# Side-chain replacements in a minibinder for dynein light chain

The target is dynein light chain: MSERKAVIKNADMSEEMQQDSVECATQALEKFNIEKDIAAFIKKEFDKKYNPTWHCIVGRNFGSYVTHETKHFIYFYLGQVAILLFKSG

The starting binder is a 72-residue minibinder: MIRIIDLPKRARLYVLEAKDEEEAERKAEEIEEEAKREGVKEVIIFILYPEIEPAEAYLVTDDDEIIELKPN

Modelled complex:
Amino acid sequence: MSERKAVIKNADMSEEMQQDSVECATQALEKFNIEKDIAAFIKKEFDKKYNPTWHCIVGRNFGSYVTHETKHFIYFYLGQVAILLFKSG
Amino acid sequence: MIRIIDLPKRARLYVLEAKDEEEAERKAEEIEEEAKREGVKEVIIFILYPEIEPAEAYLVTDDDEIIELKPN
Repeated sequence: MSERKAVIKNADMSEEMQQDSVECATQALEKFNIEKDIAAFIKKEFDKKYNPTWHCIVGRNFGSYVTHETKHFIYFYLGQVAILLFKSG
Repeated sequence: MIRIIDLPKRARLYVLEAKDEEEAERKAEEIEEEAKREGVKEVIIFILYPEIEPAEAYLVTDDDEIIELKPN
């Protein structure tokens, strides 16, 4: 059974939140083909479950650096899609 | 070229271009030092690699705004 491979590049959040991020992104990719819709789905789910305010970037071939003062972030690949999800505030 | 997007709670998103990861790391270090001098605590640096492959991404912010992140 071939699944999209999740590769976490960098994270500062609980393992539970990291697993939720990957699962949420997997669900988004099953429902949507457009990167902006995928990002909106993930952001809204995290605002609901973990309180506002989350920001989500979905794309391909981008890099990211996040300071250690930024709490609660994850930068990961799911297949060929790169996802950066972080909370400000 | 560097684009700056202010986010809630004094966070700042920098959108920049780099030729490769080495240049990206160097630029990121410079931006982190500048942000520290300006008192910006939460810094997110987003890097586009236009010479490797055209890349685009979408940021979803507070208030359901969608911002396209691409080279200008």

All structures and effects on binding described here are computed predictions, not laboratory measurements.

## Step 1: V60Q+T61N

The pair V60Q+T61N is about level with the starting design by the score. Binder Gln60 keeps valine's packing against target Ala39, Ala40 and Lys43, while binder Asn61 adds hydrogen bonds to target Lys43 and His55. These bring no net advantage, and the starting design remains the current lead.

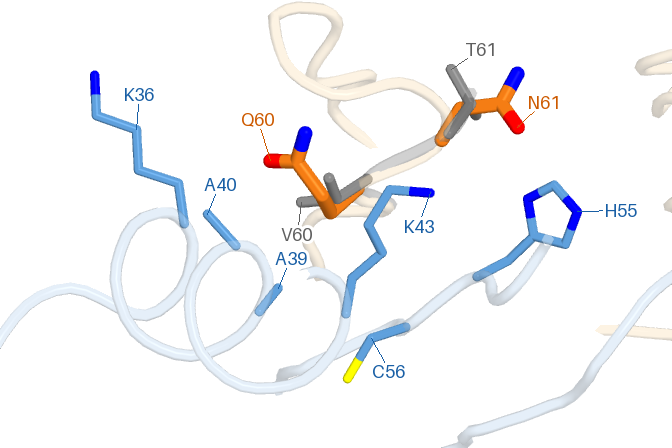
V60Q+T61N near target Ala39, Ala40, Lys43 and His55, with old side chains gray, new ones orange and target residues blue. In every panel, a dashed line is a polar contact in that particular model; some don't hold up in repeat predictions, and the text doesn't count them.

## Step 2: K9G

K9G is superior by the score and becomes the current lead. Removing this loop lysine loses most of the contact with target Gly89, but neighbouring binder Pro8 gains a backbone hydrogen bond to target Ser88. Glycine's flexibility may let the loop settle against the target's C-terminus.

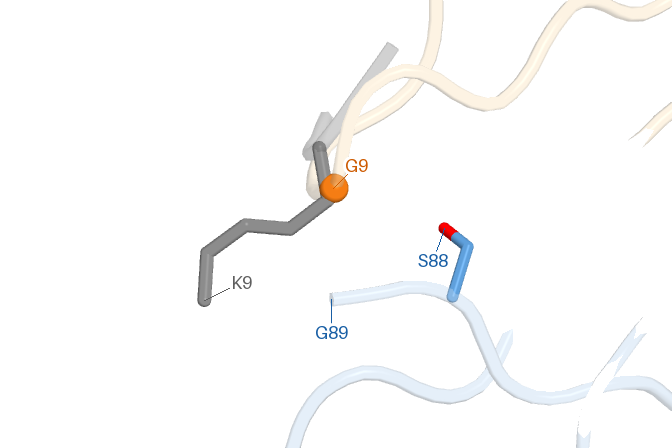
K9G beside target Ser88 and Gly89.

## Step 3: F46Y+Y49L

By the score, F46Y+Y49L is inferior to the current lead. Both original residues lie against target Phe62, and neither replacement does. Binder Tyr46, in strand 3, keeps target Ile57 and reaches Ser64 and Val66, while binder Leu49 pairs its backbone with target Gly63. Uncovering the target's aromatic ring may be the cost, though the replacements cannot be judged separately.

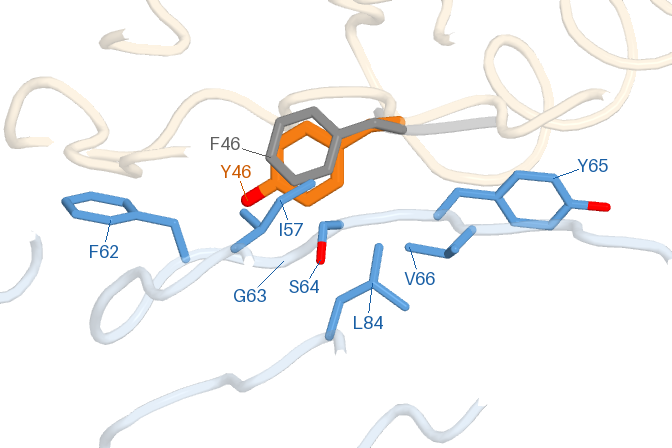
F46Y among target Ile57, Phe62, Ser64 and Val66.

## Step 4: I45S+I66Q

Combining I45S+I66Q gives an inferior score. In binder strand 3, Ser45 retains the backbone hydrogen bonds but loses isoleucine's packing against target Tyr65. Binder Gln66 still touches target Lys36, so the lost nonpolar cover on the tyrosine is the likelier, though unproven, cause.

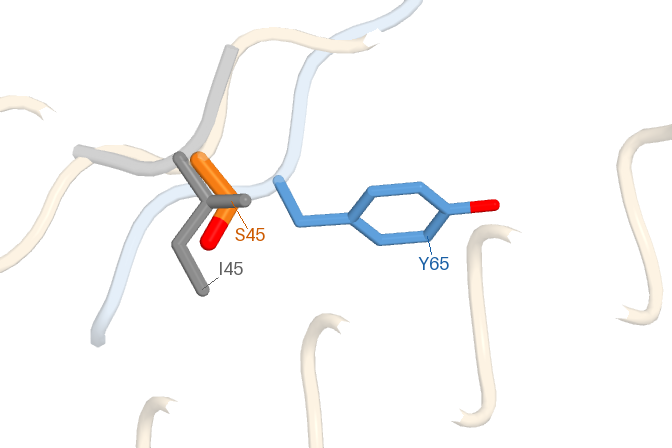
I45S next to target Tyr65.

## Step 5: E29K+V43H

With E29K+V43H the design is superior by the score, and both replacements carry forward. Binder helix position 29 has no lasting target contact before or after. In strand 3, binder His43 rests on target Thr67 as valine did, but lacks valine's backbone hydrogen bonds in this model. The contacts do not explain the gain.

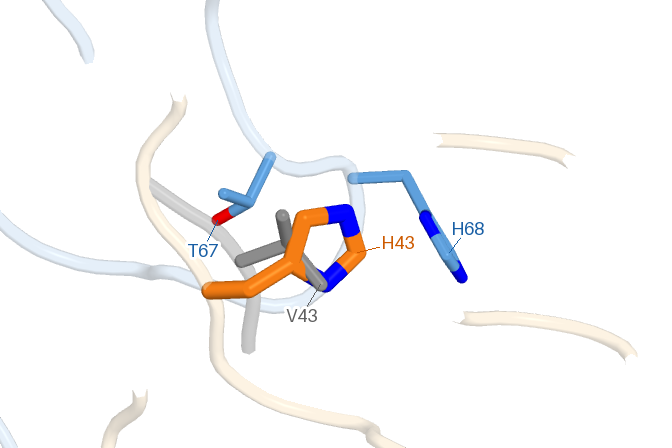
V43H beside target Thr67 and His68.

## Step 6: F46I

The replacement F46I proves superior by the score and joins the current lead. Isoleucine keeps both of phenylalanine's partners, target Ile57 and Phe62, which now also meet binder Leu13 and Ala57, respectively. A smaller hydrophobic side chain may allow its neighbours to close in on this patch.

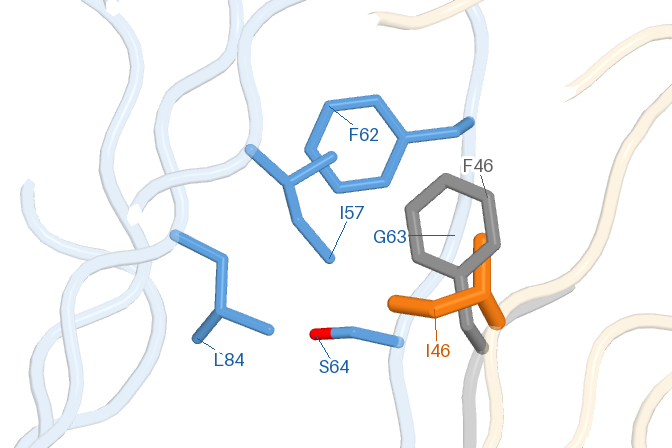
F46I with target Ile57, Phe62 and Leu84.

## Step 7: K41E+P54G

K41E+P54G comes out inferior by the score. Binder position 41 only grazes the target with either charge. Binder Pro54, however, leans on target Arg60 and makes a backbone hydrogen bond to target Asn61, and glycine loses both interactions. Proline's rigid ring plausibly holds this loop in place, although its effect is not isolated.

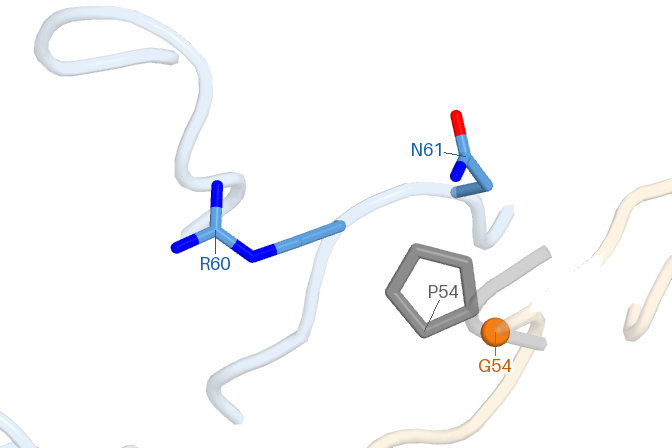
P54G near target Arg60 and Asn61.

## Step 8: I45W

I45W is far inferior by the score. Tryptophan preserves the packing and backbone pairing with target Tyr65, but binder Ala28 loses that same ring, and binder Pro8 and Pro54 lose packing elsewhere. New hydrogen bonds do not compensate. The bulky indole probably disturbs the fit of the surrounding interface.

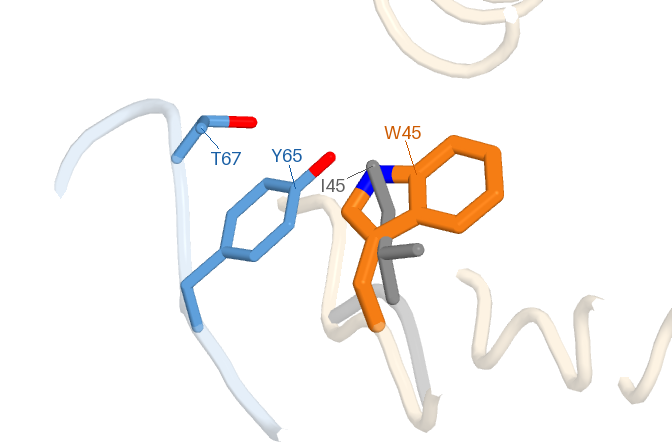
I45W beside target Tyr65 and Thr67.

## Step 9: E42K

The score is essentially unchanged by E42K, so the current lead stays. In binder strand 3, lysine keeps the contact with target Thr70 and adds one with target Glu69. Opposite charges might be expected to help, but no salt bridge appears.

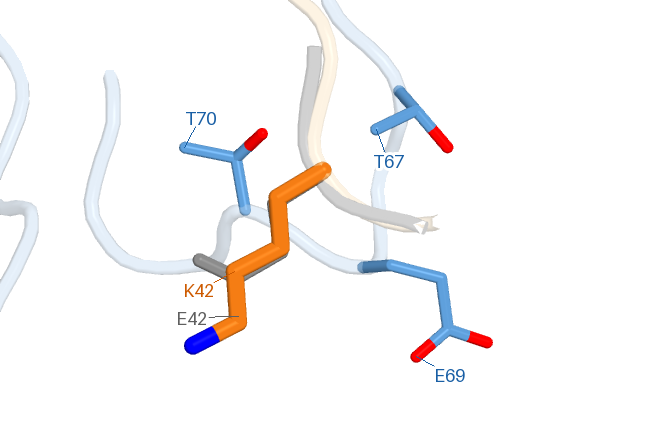
E42K near target Thr67, Glu69 and Thr70.

## Step 10: E32I

E32I leaves the design far inferior by the score. In the current lead, binder helix residue Glu32 has no persistent target contact, whereas isoleucine lies against target Thr67. The contacts offer no clear reason for the drop, and they show that added packing need not improve a design.

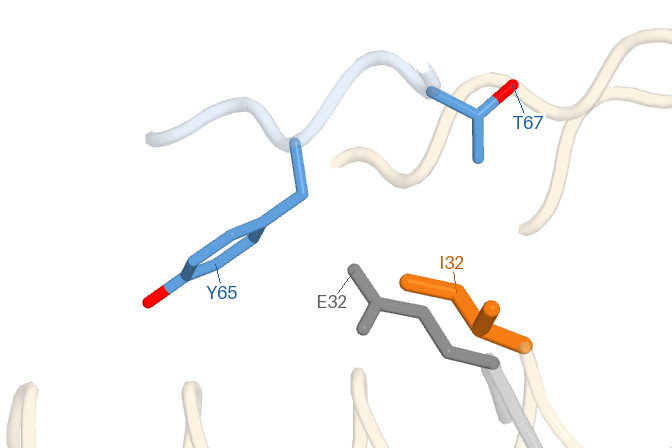
E32I with target Tyr65 and Thr67.

## Step 11: E56S

Judged by the score, E56S is inferior. The binder's loop glutamate hardly engages the target, while serine hydrogen-bonds to target Glu35 and pairs its backbone with target Arg60. Meanwhile, binder Ile52 and Pro54 lose their packing against target Asn61 and Arg60, respectively. That packing may be worth more than the new polar bonds.

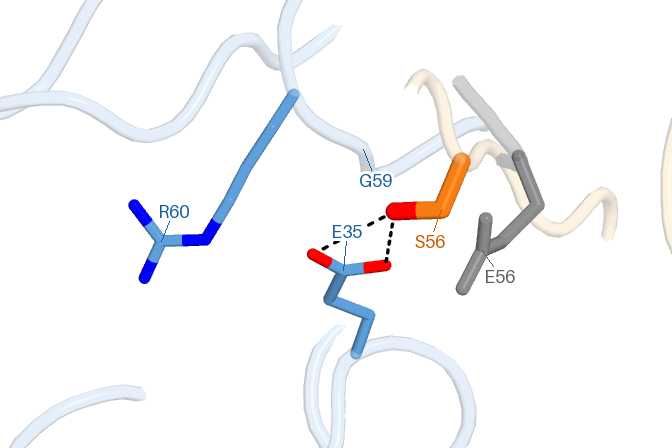
E56S among target Glu35, Gly59 and Arg60.

## Step 12: A28G

A far inferior score follows A28G. The methyl group of binder Ala28 sits against target Tyr65, which glycine scarcely reaches. The backbone pairing of binder His43 with target Thr67, present in the current lead, also disappears. Glycine may both leave a gap and destabilize the binder's helix.

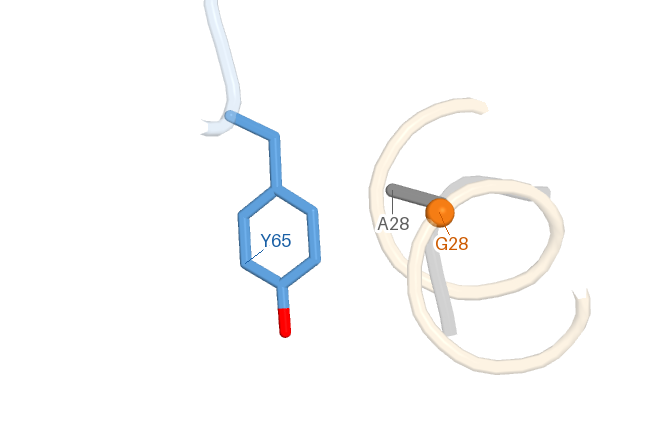
A28G next to target Tyr65.

## Step 13: E42I+A57I

Together, E42I+A57I are far inferior by the score. Each binder strand position keeps its partner, target Thr70 for position 42 and target Phe62 for position 57. Yet binder Pro54 loses its hold on target Arg60 and Asn61, suggesting that added bulk displaces the loop.

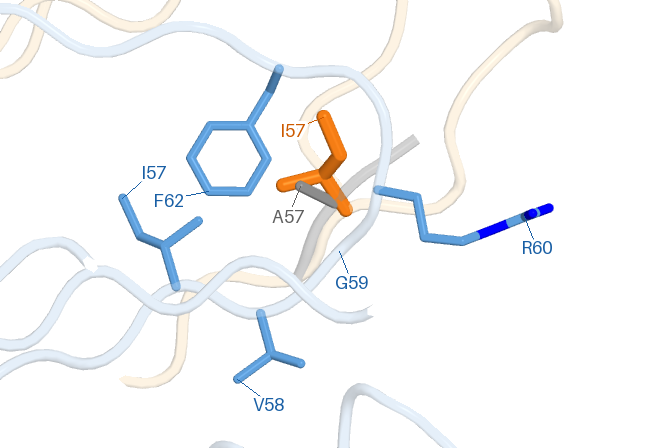
A57I near target Ile57, Gly59, Arg60 and Phe62.

## Step 14: A57T

A57T is inferior to the current lead by the score. Threonine touches target Gly59 as well as Phe62, but binder Ile52 and Pro54 lose their contacts with the target's Arg60–Asn61 loop. Both variants with a branched residue here disturb this region, so the position probably needs alanine's small size.

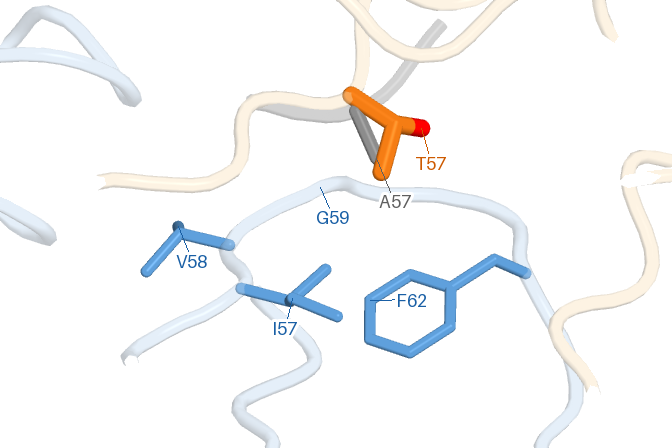
A57T beside target Gly59 and Phe62.

## Step 15: L7P

For L7P, the score is inferior. Leucine in binder strand 1 spans target His55 and Phe86, whereas proline reaches only the histidine. Binder Leu13 also loses target Ile57. New backbone hydrogen bonds apparently fail to repay the lost hydrophobic contact, and proline generally suits strands poorly.

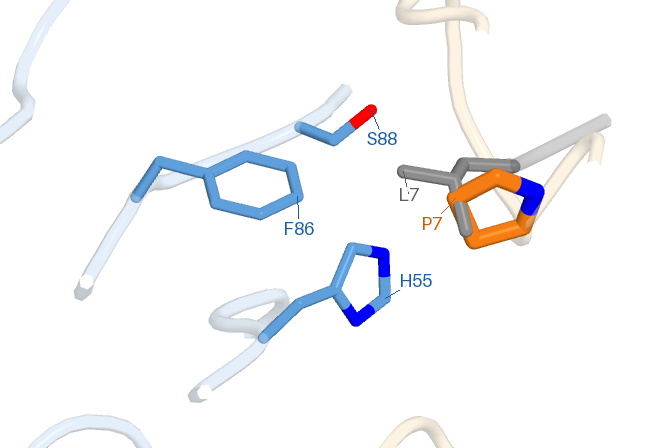
L7P with target His55, Phe86 and Ser88.

## Step 16: E21I+D62N

E21I+D62N is superior by the score and becomes the current lead. Binder helix position 21 only brushes target Tyr65 either way. In the binder loop, Asn62 gains a backbone hydrogen bond to target Lys43, and nearby binder Asp64 forms a salt bridge with that lysine, despite approaching the like-charged target Asp47. Binder Pro8 also pairs with the backbone of target Gly89. Removing a charge may help the loop settle, but neither replacement is tested alone.

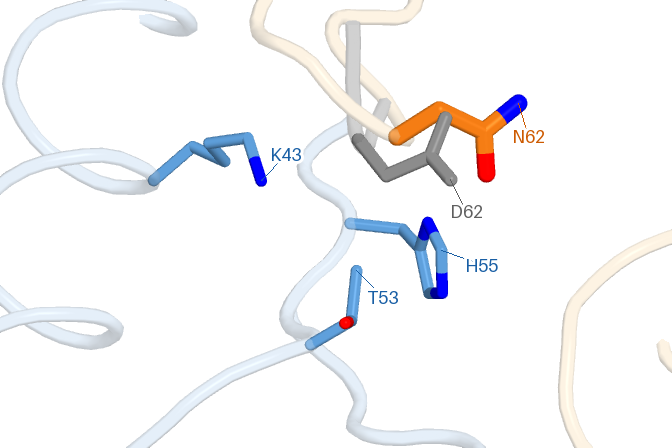
D62N near target Lys43, Thr53 and His55.

## Step 17: H43V+I44D

The H43V+I44D variant is far inferior by the score. Binder Ile44 fills a largely nonpolar site formed by target Val66, Thr70 and Phe86, and aspartate abandons it for target His68. Binder Val43 loses the backbone pairing with target Thr67. Since valine supports that pairing in the starting design, the cost of burying a charge at position 44 is the more plausible cause.

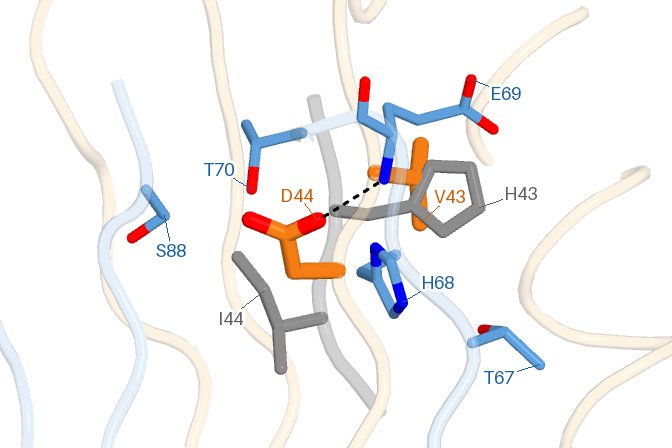
H43V+I44D near target Thr67, His68, Glu69 and Thr70, with the old binder laid onto the new pose.

## The final design

The best design overall comes from step 16 and carries K9G+E21I+E29K+V43H+F46I+D62N. It is far superior to the start by the score, and its interface is predicted with confidence.

Its sequence is: MIRIIDLPGRARLYVLEAKDIEEAERKAKEIEEEAKREGVKEHIIIILYPEIEPAEAYLVTNDDEIIELKPN

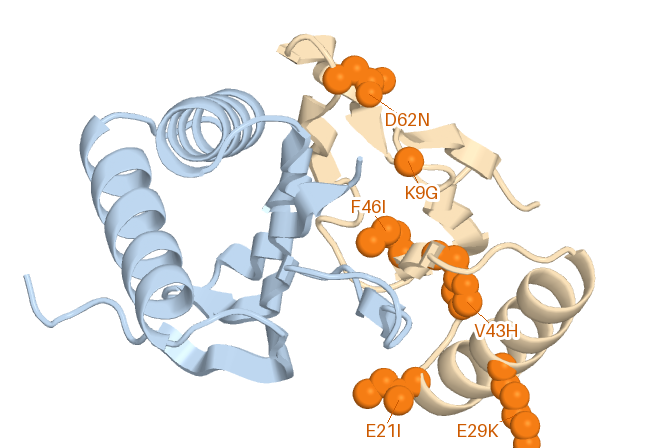
The final complex, with the target pale blue, the binder pale orange and side chains that differ from the start as orange spheres.

## What this target wants from a binder

The predictions favor two binder strands that pair with the target's backbone. Binder residues 43, 45 and 47 bond to target Thr67, Tyr65 and Gly63, while binder residues 58 and 60 bond to target Val58 and Cys56.

On this framework they favor medium-sized hydrophobic side chains: binder Ile44 and Leu7 at target Phe86, binder Ile45 at target Tyr65, and binder Ile46 at target Ile57 and Phe62. Alanine suits binder positions 28 and 57. At the edges, the preferred binder has a flexible Gly9, a rigid Pro54, and Asn62 and Asp64 engaging target Lys43.

In the binder, the predictions disfavor tryptophan at 45, glycine at 28, isoleucine at 32, branching at 57 and proline at 7. Paired replacements also argue against aspartate at 44, serine at 45 and tyrosine at 46. Extra hydrogen bonds seldom improve predicted binding when they come at the expense of existing hydrophobic packing.